# Mutations in a nanobody directed at a tRNA sulfurtransferase THUMP domain

The target was the THUMP domain of a probable tRNA sulfurtransferase from *Anoxybacillus flavithermus*.

Target sequence: HPVIEKLQEVFGIQSLSLALKTESDLQKIKEATLFFVKQFPYEGKTFKISARRADKQFPITTNELNYELGSYVLKNTTGLTVDVHHPDIDVRVEVRKEGTYITAYD

Starting nanobody, numbered sequentially: QLQLVESGGGLVQAGGSLRLSCTASGSVNEMGWFRQGPGKEREFVAYIRWISGTTYYADSVKGRFTISRDNAKNTLYLQMNSLKSEDTAVYYCAALRQVSGSLQQVWGKGTRVTVSS

Predicted starting complex, target first:
């Protein structure tokens, strides 16, 4: 299950960033990404998925991950469209061996 | 730019059938159908992965609608059977393709389907 975690952006003194952490499994990452996007007022807005694989042994490529996550979000929301240049919601996904971190901006 | 041309919409009686077509002008990774009913948001209907032929359906159409493609004609089909008044909508062909590592989405102009009692 996805878990929201605070990430310390600056050493202990300034602020914490929120990220959703999930298992590094494609289906779990899809579900977590969708859940996180739905926390924004997304209808009528644009988005982009930017994935990165810190775990190079993850079984699909970064390009495939970008595609799979974007496709999953589109199929399970209404009113969202893709804009790779100036998205309203910029979703970032970092796959690591210990787990996958999902953050979103704007 | 990639263009999508839809056809096959029309008026049909409840319980009837209709087949929609959509021809793409270039290569795609995935094609599918969305629809927008009166006063509603656009919703997913069905998708097909172009190379593998793997299909996905919204729960509301499973068992009644069949998506398929003809690779040689670069054409997508939606066979709609057992139509209900709730299926009345503008049906949009959509294509997904990957450009420069990013997902791109392209839409057709839409074709109107009206299901009468």
């Amino acid at each position: 299950h996805p878990v929201i975690e605070k990430l310390q952006e600056v050493f202990g003194i300034q602020s914490l960033s929120l990220a959703l952490k999930t298992e590094s499994d494609l289906q779990k990452i899809k579900e977590a990404t969708l859940f996180f996007v739905k926390q924004f007022p997304y209808e009528g807005k644009t988005f982009k998925i930017s994935a990165r694989r810190a775990d190079k042994q993850f079984p699909i490529t970064t390009n495939e991950l970008n595609y799979e996550l974007g496709s999953y979000v589109l199929k399970n929301t209404t009113g969202l469209t893709v804009d790779v240049h100036h998205p309203d919601i910029d979703v970032r996904v970092e796959v690591r061996k210990e787990g996958t971190y999902i953050t979103a901006y704007d | 730019q990639l263009q999508l041309v839809e056809s096959g919409g029309g008026l049909v009686q409840a319980g009837g059938s209709l087949r929609l077509s959509c021809t793409a002008s270039g290569s795609v990774n995935e094609m599918g159908w969305f629809r927008q009913g009166p006063g509603k948001e656009r919703e997913f209907v069905a998708y097909i992965r172009w190379i593998s032929g793997t299909t996905y359906y919204a729960d509301s159409v499973k068992g009644r609608f069949t998506i398929s493609r003809d690779n040689a004609k670069n054409t997508l089909y939606l066979q709609m059977n057992s139509l209900k008044s709730e299926d009345t909508a503008v049906y949009y062909c959509a294509a997904l393709r990957q450009v420069s590592g990013s997902l791109q989405q392209v839409w057709g102009k839409g074709t109107r389907v009206t299901v009468s009692s």

All structures, gains, losses and neutral effects described here were computed rather than measured.

## I51S and Q105R

Introducing I51S and Q105R gave a large predicted gain over the starting nanobody, which could not be placed reliably on the target. In CDR3, R105 packed against target L74 and hydrogen-bonded to the backbone of L74, T77 and L80, where a helix runs into a loop. Arginine can donate to several carbonyls at once, which plausibly suited this site. S51, in CDR2, made no consistent contact, although its contribution was not tested separately. This candidate became the parent sequence.

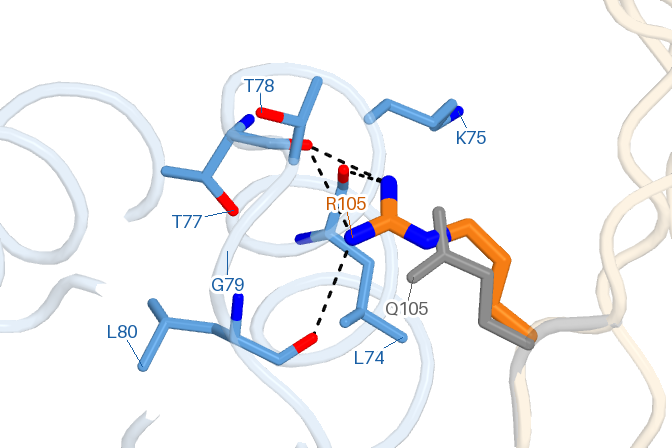
Q105R beside target L74, T77 and L80 (blue), with the old side chain (gray) superimposed on the new (orange). In every panel, a dashed line is a polar contact in that particular model; some don't hold up in repeat predictions, and the text doesn't count them.

## Q98M and R105Q

Q98M with R105Q was predicted to be strongly deleterious. M98 rested against target Y67, which glutamine had only grazed, but the shorter, neutral Q105 kept just the L74 packing. Binder F34 and R42 also lost contact with target T78. The added packing apparently could not replace these contacts and the backbone hydrogen bonds.

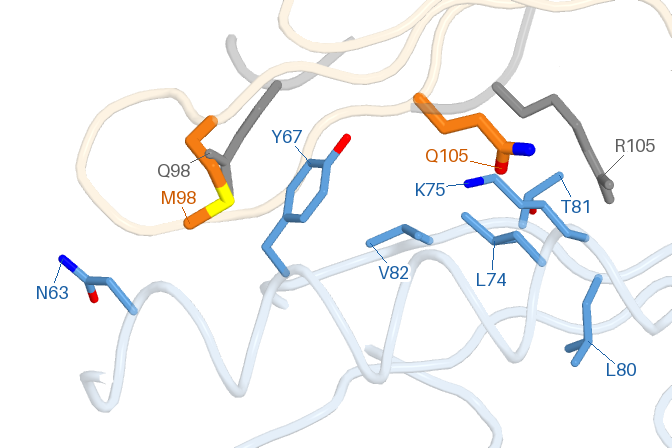
R105Q and Q98M near target Y67, L74 and L80.

## S102E and R105Y

A large predicted loss followed S102E and R105Y. No reliable complex emerged, so only the parent's contacts offered an explanation. S102 had merely brushed target V84, whereas R105 had made backbone bonds that tyrosine's single hydroxyl was unlikely to reproduce.

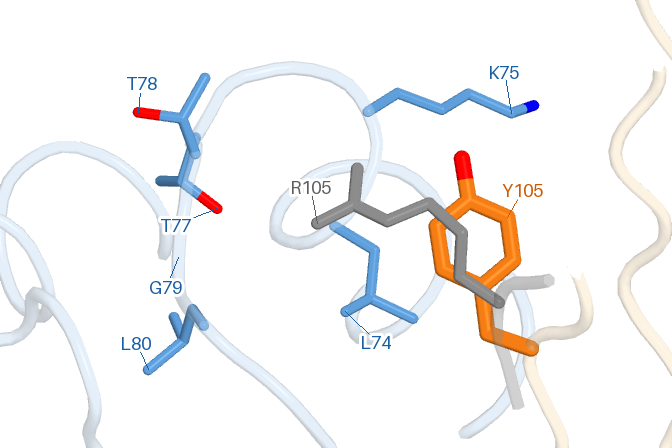
R105Y beside target L74, T77 and L80.

## E30K and Y47D

E30K and Y47D produced a large predicted loss, leaving the binding mode uncertain. In CDR1, E30 had hydrogen-bonded to target Y67 and formed a salt bridge with target K75, against which binder Y47 also packed. Reversing the charge and removing the ring probably disrupted this arrangement, and retaining R105 was not enough.

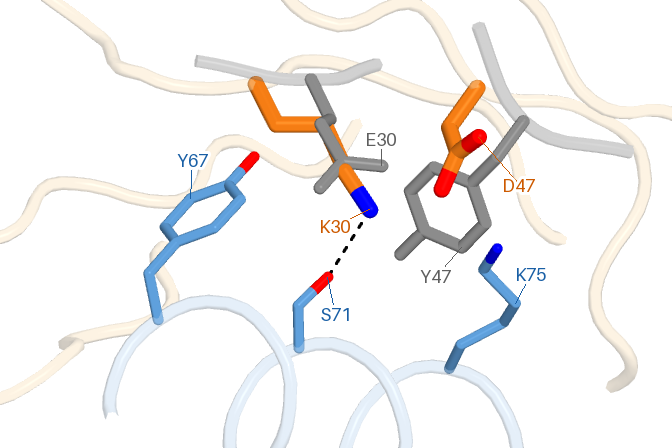
E30K and Y47D with target Y67, S71 and K75.

## N29R, E30S, Y47K and R105S

The combination of N29R, E30S, Y47K and R105S was predicted to be highly deleterious. The candidate had no dependable placement. Small serines replaced the salt-bridging glutamate and the backbone-binding arginine, while new positive charges may have been unwelcome near target K75.

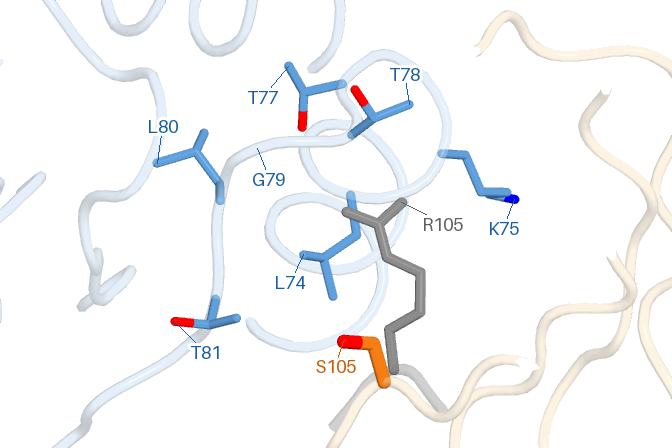
R105S overlaid on the parent complex near target L74, T77 and L80.

## N29T and R105T

Two threonines, N29T and R105T, brought a large predicted loss and no convincing complex. Binder N29 had lain against target Y67. Threonine might have fitted differently there, and at 105 it was probably too short to reach the target backbone.

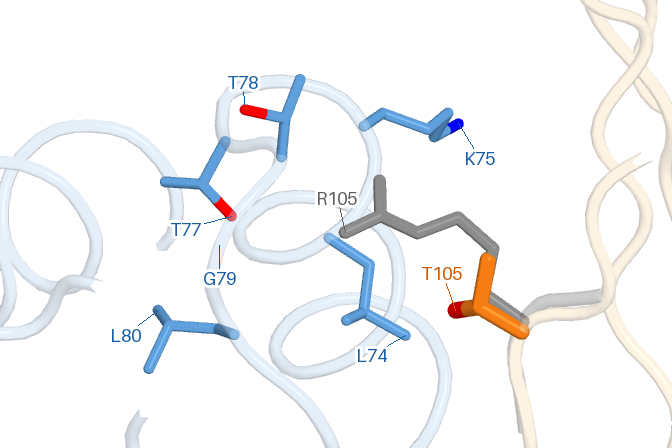
R105T overlaid on the parent complex beside target L74, T77 and L80.

## Y47V, S102I, L103V and R105Y

Y47V, S102I, L103V and R105Y together were predicted to be strongly deleterious. The interface could not be resolved. In the parent, L103 of CDR3 had covered target Y67, G70, S71 and L74. Valines at 47 and 103 may have thinned the packing on this helix, compounding the removal of R105.

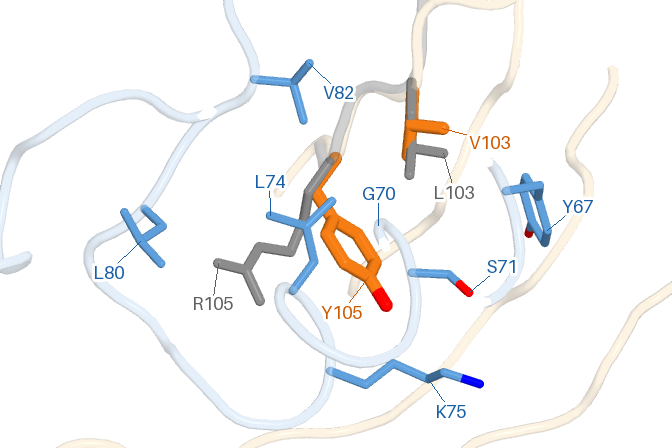
R105Y and L103V overlaid on the parent complex along target Y67, G70, S71 and L74.

## M31I, S100G, S102Y and Q104R

The candidate carrying M31I, S100G, S102Y and Q104R was predicted to be neutral. The larger Y102 packed against target V82 and V84, while I31, G100 and R104 made no persistent contact. Binder E30 gained a hydrogen bond to target S71, but binder L103 lost contact with G70. These changes may have offset one another, and the parent sequence was retained.

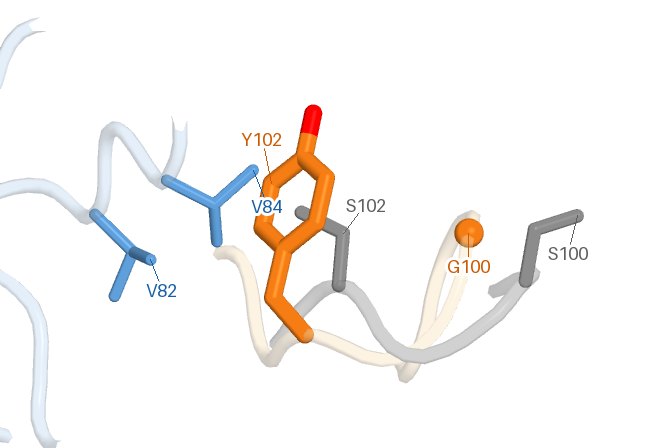
S102Y and S100G with target V82 and V84.

## N29K and R105Y

Pairing N29K with R105Y led to a large predicted loss and an undetermined orientation. Tyrosine again seemed a poor substitute for arginine's hydrogen-bond donors, although lysine could also have disturbed the contact with target Y67.

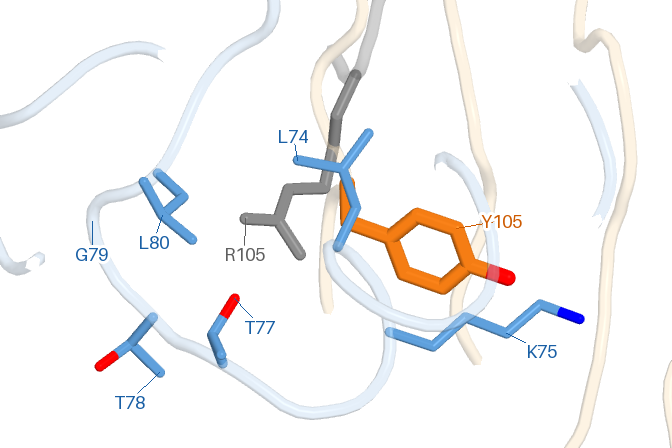
R105Y next to target L74, T77 and L80.

## E30F and R105N

E30F and R105N were predicted to be severely deleterious, with no trustworthy complex. Phenylalanine could not form a salt bridge with target K75, and asparagine, though a donor, presumably lacked arginine's reach.

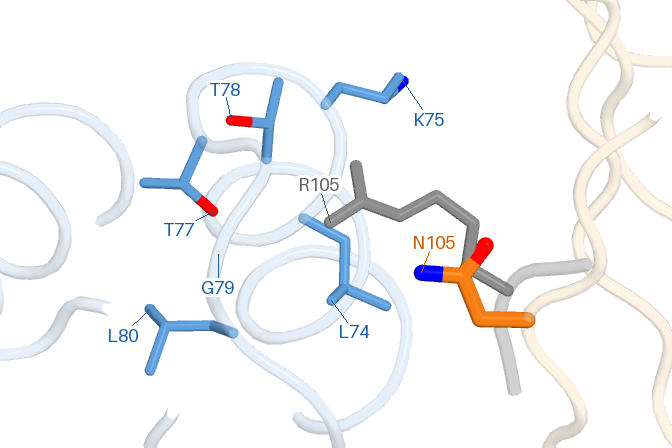
R105N overlaid on the parent complex near target L74, T77 and L80.

## Y47V, R49N, L103F and R105G

A large predicted loss accompanied Y47V, R49N, L103F and R105G, and the interface was undefined. In CDR2, R49 had formed a salt bridge with target E68 while lying near the like charges of target K30 and K75. Any relief of repulsion was apparently outweighed by losing that bridge, altering the helix packing or removing the side chain at 105.

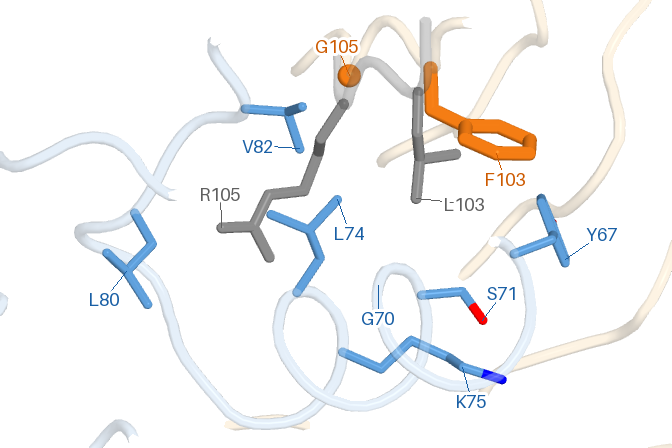
L103F and R105G overlaid on the parent complex with target Y67, S71, L74 and L80.

## N29S and R105K

N29S with R105K gave a large predicted loss and no credible binding mode. Lysine preserved the charge but lacked arginine's planar array of donors. This suggested that hydrogen-bond geometry mattered beyond charge, with the caveat that N29S also altered a residue touching target Y67.

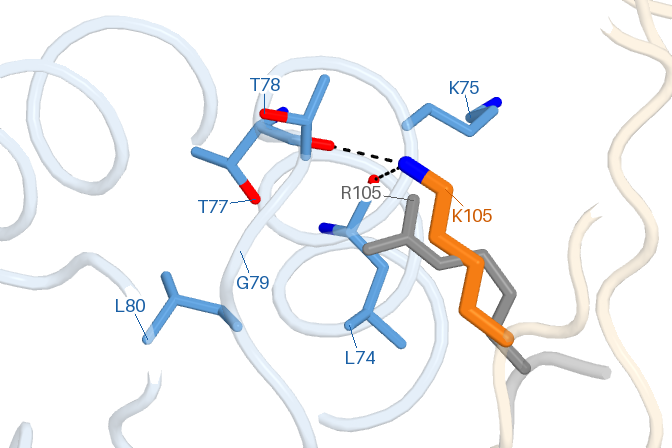
R105K beside target L74, T77 and L80.

## N29V and L96W

The mutations N29V and L96W were predicted to be strongly deleterious. Placement became uncertain even with R105 present. At the start of CDR3, L96 had fitted against target S71, L74 and K75, where tryptophan may have been too bulky. An effect of N29V could not be excluded.

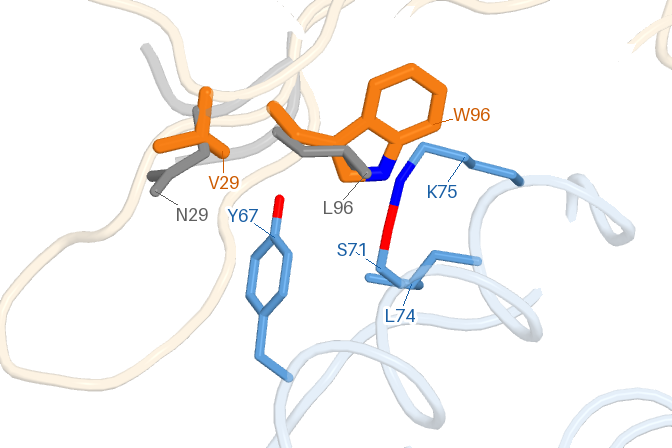
L96W and N29V with target Y67, S71, L74 and K75.

## Y47E, R49H, Q98L and R105Q

Combining Y47E, R49H, Q98L and R105Q caused a large predicted loss, without an interpretable complex. The likely costs were the aromatic packing against target K75, the salt bridge with target E68 and the backbone bonds at the helix end.

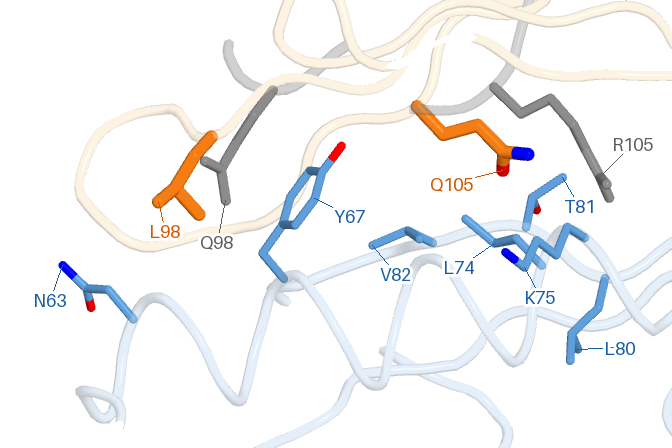
R105Q and Q98L near target Y67, L74 and L80.

## L96N and R105Q

For L96N and R105Q, the predicted loss was large. Unlike the Q98M and R105Q candidate, this one had no reliable placement, hinting that polar asparagine was a poor replacement for leucine against the target helix.

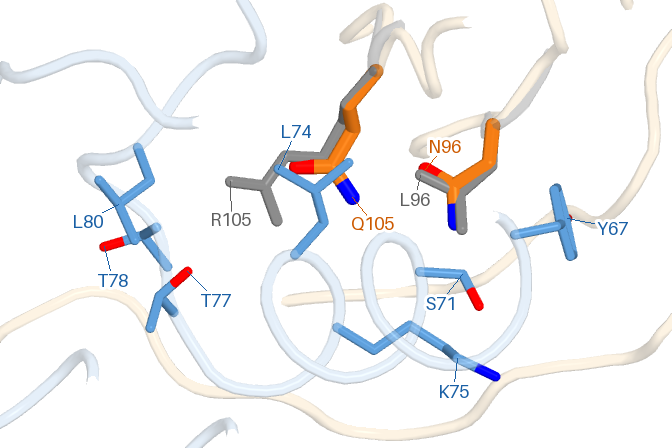
R105Q and L96N overlaid on the parent complex beside target S71, L74, K75 and L80.

## Q98L, S100G, S102Y and Q104R

Q98L, S100G, S102Y and Q104R were jointly predicted to be beneficial. Y102 packed against target K48 as well as V82 and V84, and R104 hydrogen-bonded to the V82 backbone, extending CDR3's contacts onto the target's strands. L98 only grazed target Y67, and G100 made no lasting contact. Binder E30 gained a hydrogen bond to target S71 and binder R49 no longer lay near target K30, while binder L96 and L103 lost contact with K75 and G70, respectively.

This candidate differed from the neutral one only in carrying Q98L and retaining M31. Direct contacts at those positions did not explain its advantage. All four mutations were kept.

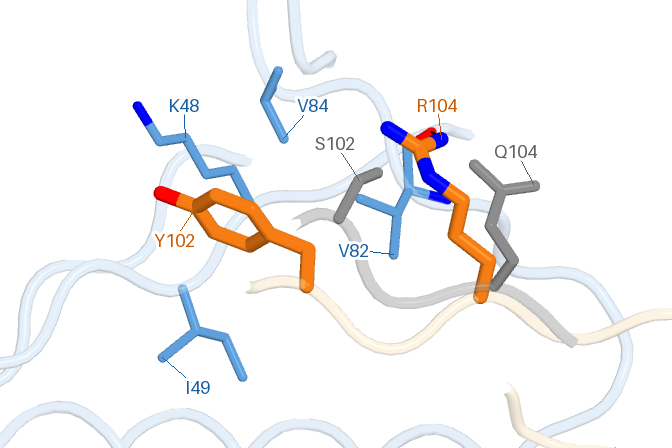
S102Y and Q104R with target K48, I49, V82 and V84.

## I51S, Q98L, S100G, S102Y, Q104R and Q105R together

The best design carried these six mutations and represented a large predicted gain over the start, with a moderately confident modelled interface.

Final sequence: QLQLVESGGGLVQAGGSLRLSCTASGSVNEMGWFRQGPGKEREFVAYIRWSSGTTYYADSVKGRFTISRDNAKNTLYLQMNSLKSEDTAVYYCAALRLVGGYLRRVWGKGTRVTVSS

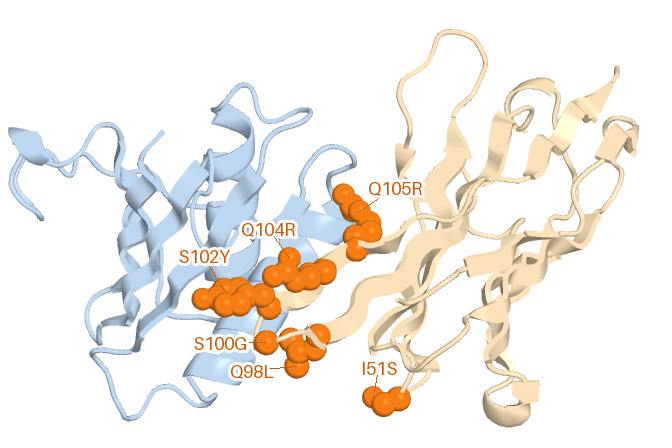
The final complex, with the target pale blue, the binder pale orange and mutated side chains as orange spheres.

The predictions favored arginine at binder position 105, bonding to the backbone of target L74, T77, T78 and L80. Every candidate that replaced it showed a large predicted loss, although each also carried other mutations. Along the target helix, they favored an acidic residue at binder position 30 and an aromatic one at 47 for K75, arginine at 49 for E68, asparagine at 29 against Y67, and leucines at 96 and 103. Binder F34, R42 and W107 packed around target T78. Tyrosine at 102 and arginine at 104 could extend the interface toward target V82, but were favored only within a particular combination.

The predictions disfavored combinations that removed arginine's donors at 105, reversed the charge facing target K75, or changed the size or polarity of the leucines against the helix.